The target is a DUF956 family protein from Weissella.

Target sequence: MIMAQALNSKILLSGNANAMMSPVNIQQGKMYYGDRGMEFRANTRGGYIQIPWKSVKSVSMEIILKFYYRGFFVTTTDGKTFEFVGGKAKQAVNVFRDHLKPEQIMRRKGVMERKRK

Starting nanobody, numbered sequentially along its chain: QVKLEESGGGLVQAGGSLRLSCAASGRTFIILATGWFRQTPGKERELVAAIALDDGETHYADSVKGRFTISRDNAKSTVYLQMNSLKPEDTAVYYCAADTQLSPDLYWGPGTQVTVSS

Modelled complex:
């Protein structure tokens, strides 16, 4: 029997989220932010994505229409990048500030800004 | 996947009011937020107002704050822009745009003309 071990012992925030694995592979689930990191859990039978705070190189917040936090990208120290949509991204910024250095928290250009030039 | 169509534009005197509608069709359940933009000839489109469709949070450009109100009717897949105390400077083509959970690009409507005469 293989049992997934929970990353966090204390959950600070959670919310529904999509993990954007590829343009044709979107996994619906729930994001949990806690004392040791963030964890995405798929709604259907599937794996977890567990990212300890120590494994975070950066988070890049995606804000659209100048105000709406759509989600964020996480780049890990080993070079992987994960995209999450939803997950209470606006509130998650506060958890990120509690566990990450300011230079690790970035803002990605919005859709309108990304198309400039 | 998503189509938007604006209505409610027209000619109005300064100080008057108009209500724009942005009706969405297709896979409307994927829309996260809807905004209104406006454009005058020779200038870039500017965001006027936006609303998040899940919790109703709104945002307004400073130039329209207190005069314009964005709202939603999720059952009708429609977003409205109530424009009060209109000024000649509000004259523009107004576009609605939707952001979705599946694409970084906005879906745009064809636009509706608003003309405010002095």
């Amino acid at each position: 029997m293989i049992m997934a071990q929970a990353l966090n012992s204390k959950i600070l925030l959670s919310g529904n989220a999509n993990a954007m694995m590829s343009p044709v592979n979107i996994q619906q689930g729930k994001m949990y932010y806690g004392d040791r990191g963030m964890e995405f859990r798929a709604n259907t039978r599937g794996g977890y994505i567990q990212i300890p705070w120590k494994s975070v190189k950066s988070v890049s917040m995606e804000i659209i229409l100048k105000f709406y936090y759509r989600g964020f990208f996480v780049t890990t120290t080993d070079g992987k990048t994960f995209e999450f949509v939803g997950g209470k991204a606006k509130q998650a910024v506060n958890v990120f500030r509690d566990h990450l250095k300011p230079e690790q928290i970035m803002r990605r250009k919005g859709v309108m800004e990304r198309k400039r030039k | 996947q998503v189509k938007l169509e604006e209505s409610g534009g027209g000619l109005v005197q300064a100080g008057g009011s108009l209500r724009l509608s942005c009706a969405a069709s297709g896979r409307t359940f994927i829309i996260l937020a809807t905004g209104w933009f406006r454009q005058t000839p020779g200038k870039e489109r500017e965001l006027v107002a936006a609303i998040a469709l899940d919790d109703g949070e709104t945002h307004y450009a400073d130039s329209v704050k207190g005069r314009f109100t964005i709202s939603r009717d999720n059952a009708k897949s429609t977003v409205y822009l109530q424009m009060n105390s209109l000024k000649p400077e509000d004259t523009a083509v107004y576009y609605c745009a939707a952001d979705t959970q599946l694409s970084p690009d906005l879906y745009w409507g064809p636009g509706t003309q608003v003309t405010v005469s002095s």

All structures and effects on binding described here are computed, and none has been measured.

## Variant 1: E57G

The binder's E57, in CDR2, lies against target F67 and forms a salt bridge with target K90. E57G is predicted to destabilize the complex, so the starting design remains the reference. The variant cannot be placed reliably on the target. Losing the side chain and loosening the backbone may both contribute.

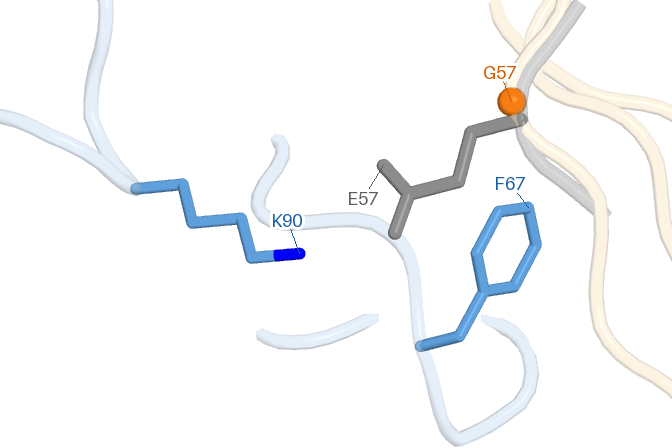
E57G beside target F67 and K90, with the old side chain in gray, the new residue in orange and target residues in blue. Only one of the repeated predictions is pictured each time, with dashes for its possible hydrogen bonds; the description keeps to bonds found in a majority of the models.

## Variant 2: G35A

G35A adds a methyl group to a CDR1 residue that only grazes target L65. The predicted complex is more stable, and this variant becomes the reference. A35 rests against L65, probably filling a small hydrophobic gap.

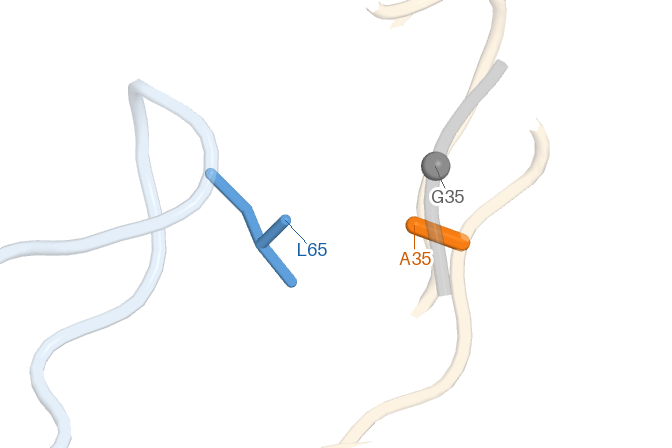
G35A beside target L65.

## Variant 3: H59W and Q101I

H59 in CDR2 contacts target K66 and F67, while Q101 in CDR3 skims target N18, M20, I26, Q28 and V85. Together, H59W and Q101I are predicted to stabilize the complex, and both are carried forward.

W59 keeps the histidine's partners. I101 settles against target N18 and makes a backbone hydrogen bond to target R70. Both may bury more nonpolar surface, but their contributions cannot be separated.

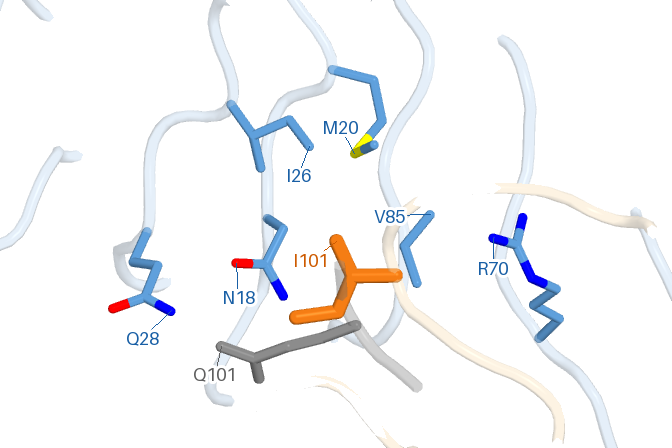
Q101I with target N18, M20, I26, Q28, R70 and V85.

## Variant 4: D105Q

D105Q removes the charge from a CDR3 residue with no lasting target contact. Predicted stability is essentially unchanged, and the reference stands. Q105 only brushes target K115, which likely adds little.

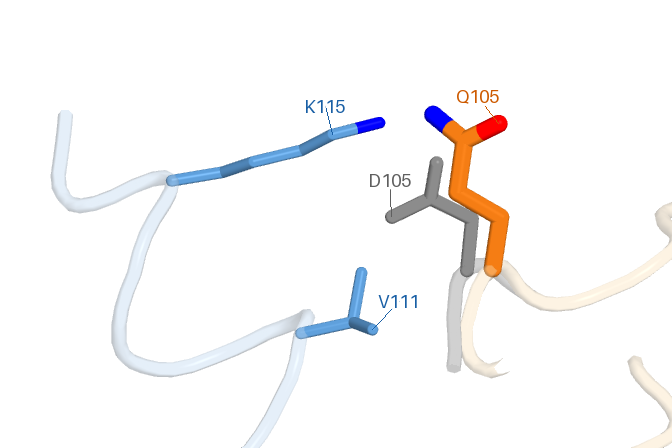
D105Q near target V111 and K115.

## Variant 5: A52P and D105L

A52P alters a CDR2 residue nestled against target F67 and Y68, while D105L replaces the unengaged aspartate. The pair is predicted to destabilize the complex greatly.

L105 finds no partner, and binder P52 and E57 both lose target F67. Binder L32 gains contact with target R70, but binder S103 loses its backbone hydrogen bond to that residue. Proline may distort the way CDR2 meets the aromatic rings, though its effect is not isolated.

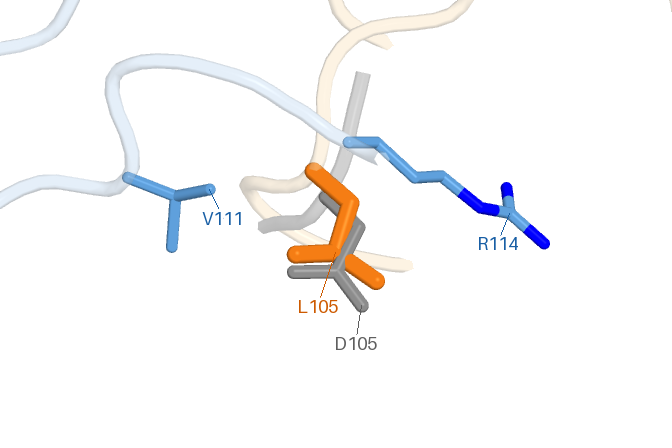
D105L near target V111 and R114.

## Variant 6: E57Y and I101L

E57Y replaces the partner of target F67 and K90, and I101L reshapes the residue contacting target N18 and R70. A large destabilization is predicted. No dependable binding geometry emerges, so contacts cannot show which substitution is responsible.

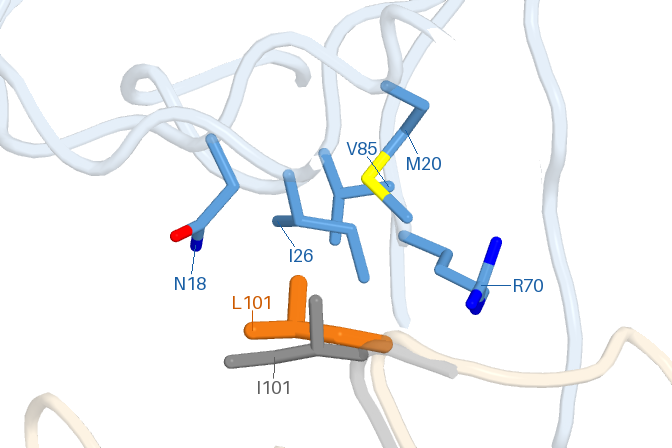
I101L overlaid on the reference pose, with target N18, M20, I26, R70 and V85.

## Variant 7: T100Y and L106Y

In CDR3, T100 makes a backbone hydrogen bond to target R70, and L106 lies against target M112. Combining T100Y and L106Y is predicted to destabilize the complex strongly.

Y100 keeps its bond, Y106 contacts target L65 in place of M112, and binder S103 loses its bond to R70. The loop may be unable to accommodate one or both bulky rings in its original arrangement.

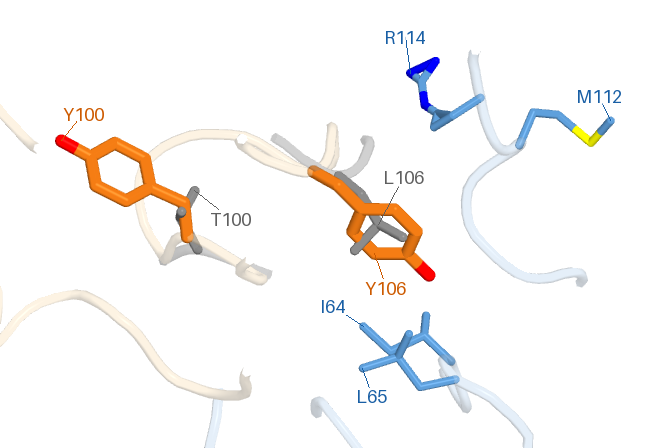
T100Y and L106Y with target I64, L65, M112 and R114.

## Variant 8: T100L and D105Y

T100L changes the threonine bonded through the backbone to target R70, and D105Y changes a residue without a regular partner. The modelled complex is about as stable as the reference, and neither substitution is kept.

L100 retains the bond, and Y105 reaches target K115. Binder L32 gains target R70 and V85, and binder I101 also meets V85, while binder S103 loses its bond to R70. Added contacts need not improve predicted stability.

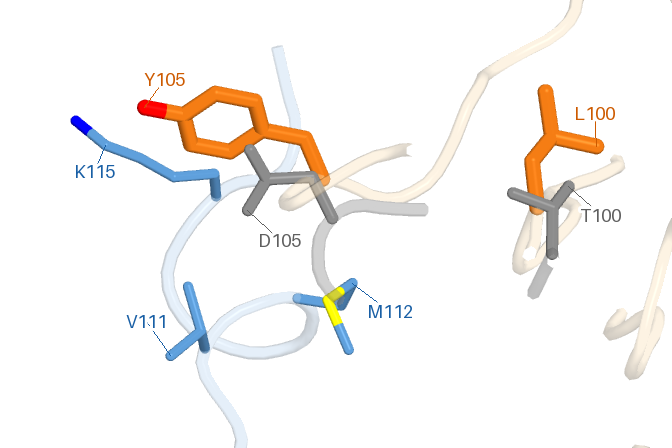
T100L and D105Y with target V111, M112 and K115.

## Variant 9: T58P

T58 in CDR2 has only glancing contact with target F67. T58P is predicted to destabilize the complex. P58 makes no sustained contact, its neighbor E57 loses target F67 and K90, and binder S103 loses its bond to target R70. Proline's constrained backbone probably displaces the residues around it.

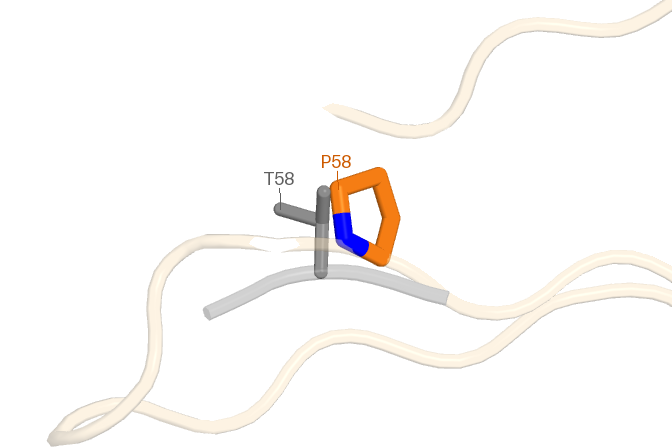
T58P, with no target residue close enough to be drawn.

## Variant 10: I101P

I101P replaces the residue that meets target N18 and makes a backbone hydrogen bond to target R70. It has no appreciable effect on predicted stability and is not adopted. P101 keeps N18 but loses the bond, while binder D99 gains packing and a hydrogen bond with target Y68, which may compensate.

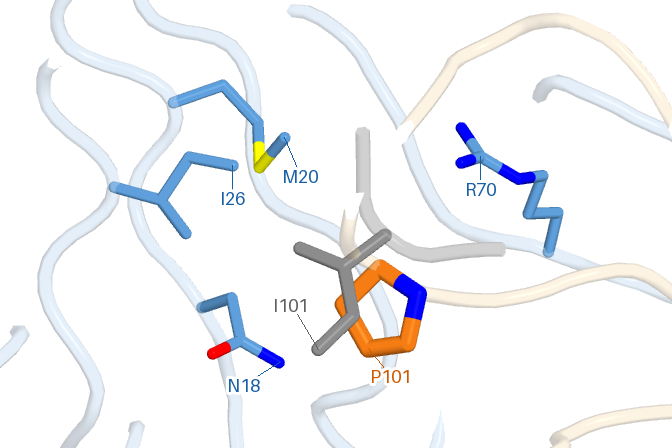
I101P with target N18, M20, I26 and R70.

## Variant 11: E57R

E57R reverses the charge of the residue that touches target F67 and pairs with target K90. The prediction is a severely destabilized complex. R57 still reaches F67 but brings positive charge close to K90, and binder I101 loses its backbone bond to target R70. Repulsion in place of attraction is the likely cause.

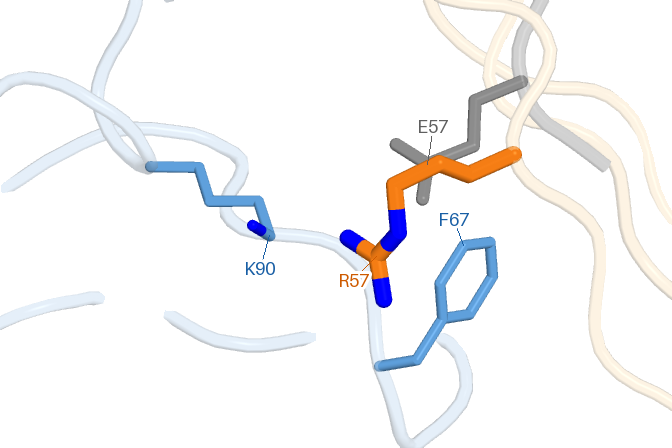
E57R beside target F67 and K90.

## Variant 12: S103A

S103A removes the hydroxyl from a CDR3 residue with a backbone hydrogen bond to target R70. Computed stability hardly moves, so the reference is retained. A103 makes the same bond, suggesting that the hydroxyl is dispensable.

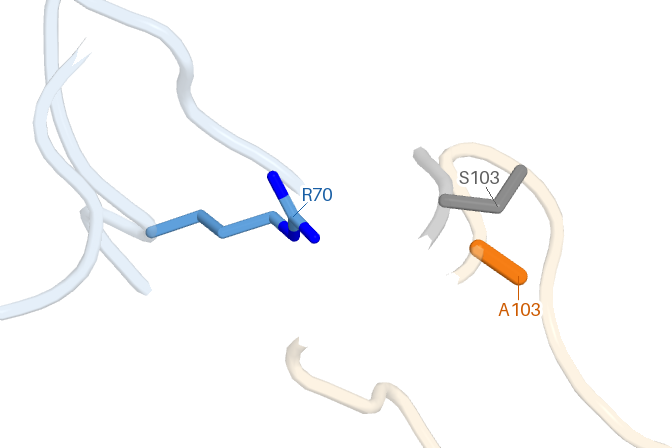
S103A beside target R70.

## Variant 13: A52G

A52G deletes the methyl group lying against target F67 and Y68. This is predicted to destabilize the complex. G52 loses Y68 and scarcely reaches F67. Alanine probably supplies useful packing against the rings, and may also steady the loop.

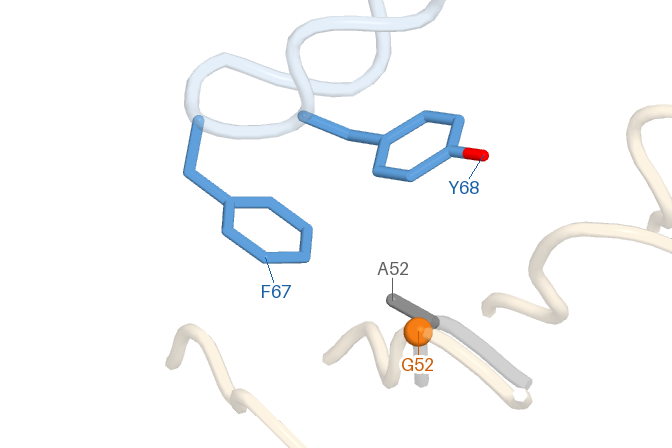
A52G beside target F67 and Y68.

## Variant 14: I51W and I101H

I51W enlarges a CDR2 residue that grazes target F67, while I101H replaces the partner of target N18 and R70. The complex is predicted to be much less stable.

The binder shifts on the target, with W51 still making only marginal contact. H101 keeps N18 and gains a hydrogen bond to target Q28 but loses the one to R70. Either the tryptophan's bulk or the histidine's polarity could drive the shift.

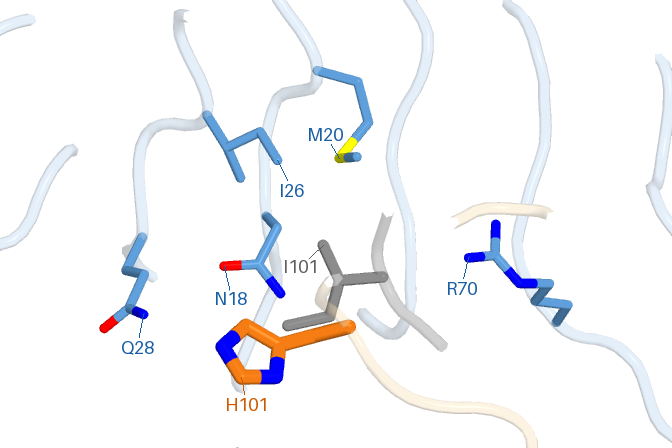
I101H with target N18, M20, I26, Q28 and R70.

## Variant 15: L53I and E57S

L53I alters a CDR2 residue with no consistent target contact, and E57S shortens the partner of target F67 and K90. The pair is predicted to be roughly neutral and is not carried forward.

I53 remains unengaged, while S57 lacks the salt bridge and only brushes F67. Unless L53I compensates, the bridge appears dispensable. Serine may be tolerated because it brings neither glycine's flexibility nor arginine's charge.

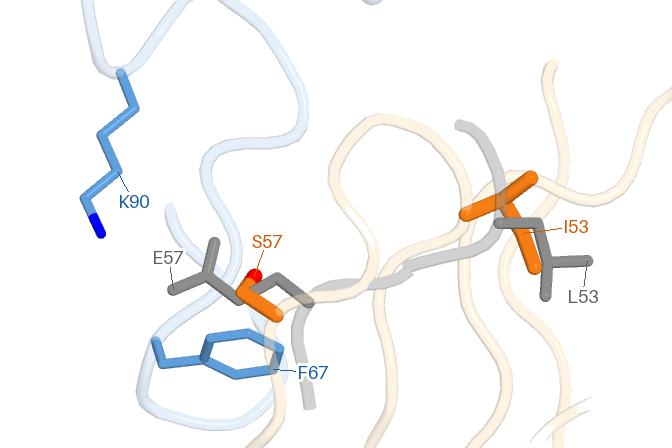
L53I and E57S with target F67 and K90.

## Variant 16: A52M and D105I

A52M lengthens the side chain facing target F67 and Y68, and D105I replaces the aspartate that lacks a partner. Strong destabilization is predicted.

M52 touches both rings, I105 skims target V111, and binder S103 loses its bond to target R70. Since position 105 tolerates glutamine, crowding by methionine is plausible, although a cost from isoleucine cannot be excluded.

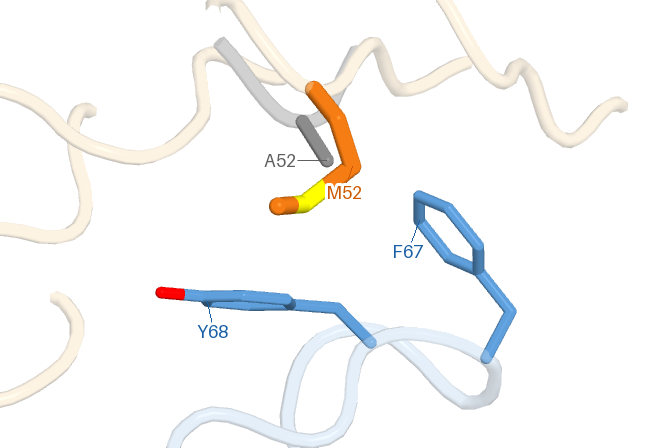
A52M beside target F67 and Y68.

## Variant 17: D99S and T100D

In CDR3, D99 contacts target I64 and forms a salt bridge with target R70, to which T100 makes a backbone bond. D99S with T100D leaves predicted stability about level, and the reference stays.

S99 loses the bridge and most of its packing, D100 keeps the backbone bond, and binder S103 loses its own. Binder R45, P104 and L106 gain target R116, E62 and L65, respectively, possibly offsetting those losses.

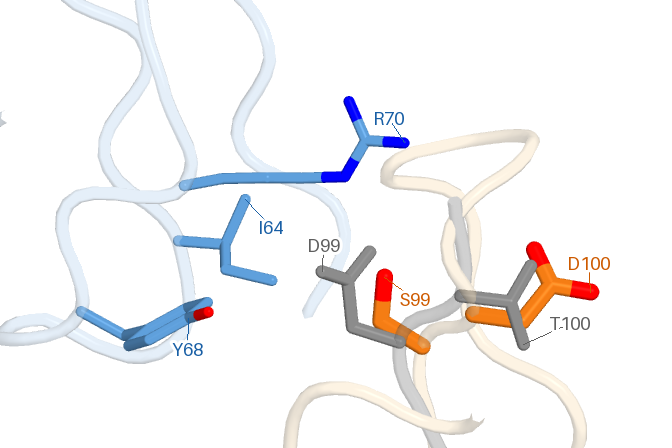
D99S and T100D with target I64, Y68 and R70.

## Variant 18: D99V

D99V puts a branched hydrocarbon in place of the aspartate that touches target I64 and pairs with target R70. It is predicted to stabilize the complex and joins the reference.

V99 keeps I64, while the salt bridge and binder S103's bond to R70 disappear. Binder L32, P104 and L106 gain target R70, E62 and L65, respectively. Valine may suit the surface at I64 because it avoids the cost of stripping water from a charge.

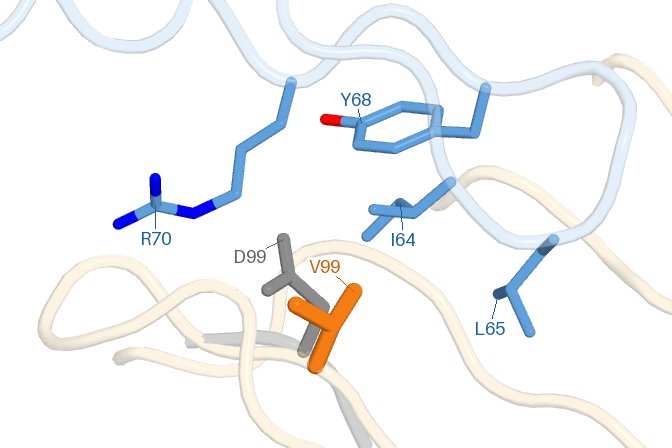
D99V with target I64, L65, Y68 and R70.

## Variant 19: S103P

In the new reference, binder S103 only grazes target R70. S103P is predicted to destabilize the complex sharply.

P103 has no lasting contact. Although binder V99 gains target L65, binder L106 loses it, and binder P104 loses target E62 and R70. Consecutive prolines probably force CDR3 into a less suitable shape.

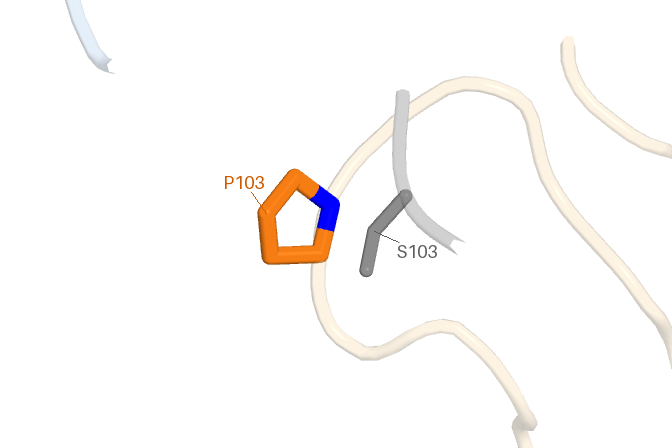
S103P with the reference binder overlaid on the new pose and no target residue near enough to be drawn.

## What the predictions favor

The best design carries G35A, H59W, D99V and Q101I, and its complex is predicted to be far more stable than the starting one.

Final sequence: QVKLEESGGGLVQAGGSLRLSCAASGRTFIILATAWFRQTPGKERELVAAIALDDGETWYADSVKGRFTISRDNAKSTVYLQMNSLKPEDTAVYYCAAVTILSPDLYWGPGTQVTVSS

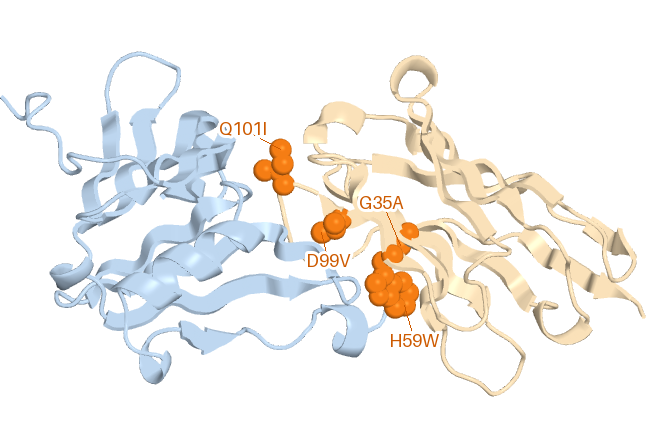
The whole final complex, with the target in pale blue, the binder in pale orange and side chains that differ from the start as orange spheres.

The predictions favor a largely hydrophobic binder surface over the target's I64 to Y68 stretch. Binder A35, F37, L47, A50 and L106 surround target L65, while binder L32, A33, A50, A52 and W59 cover target F67 and Y68. Alanine is preferred to glycine at binder positions 35 and 52, and valine to aspartate at 99, beside target I64. The binder's aromatic W59 and aliphatic I101 are supported as a pair.

Target R70 is held by backbone hydrogen bonds from binder T100 and I101 and by packing from binder L32 and P104, with no apparent need for a salt bridge. Opposite target K90, binder position 57 suits glutamate and seems to tolerate serine, but disfavors glycine and especially arginine. Binder position 105 shows no benefit from the changes tried.

The predictions also argue against proline at binder positions 58 and 103, although 101 accepts it. Proline or methionine at 52, tryptophan at 51, tyrosine at 57, 100 or 106, and leucine or histidine at 101 merit caution, with the caveat that each appears only alongside another substitution.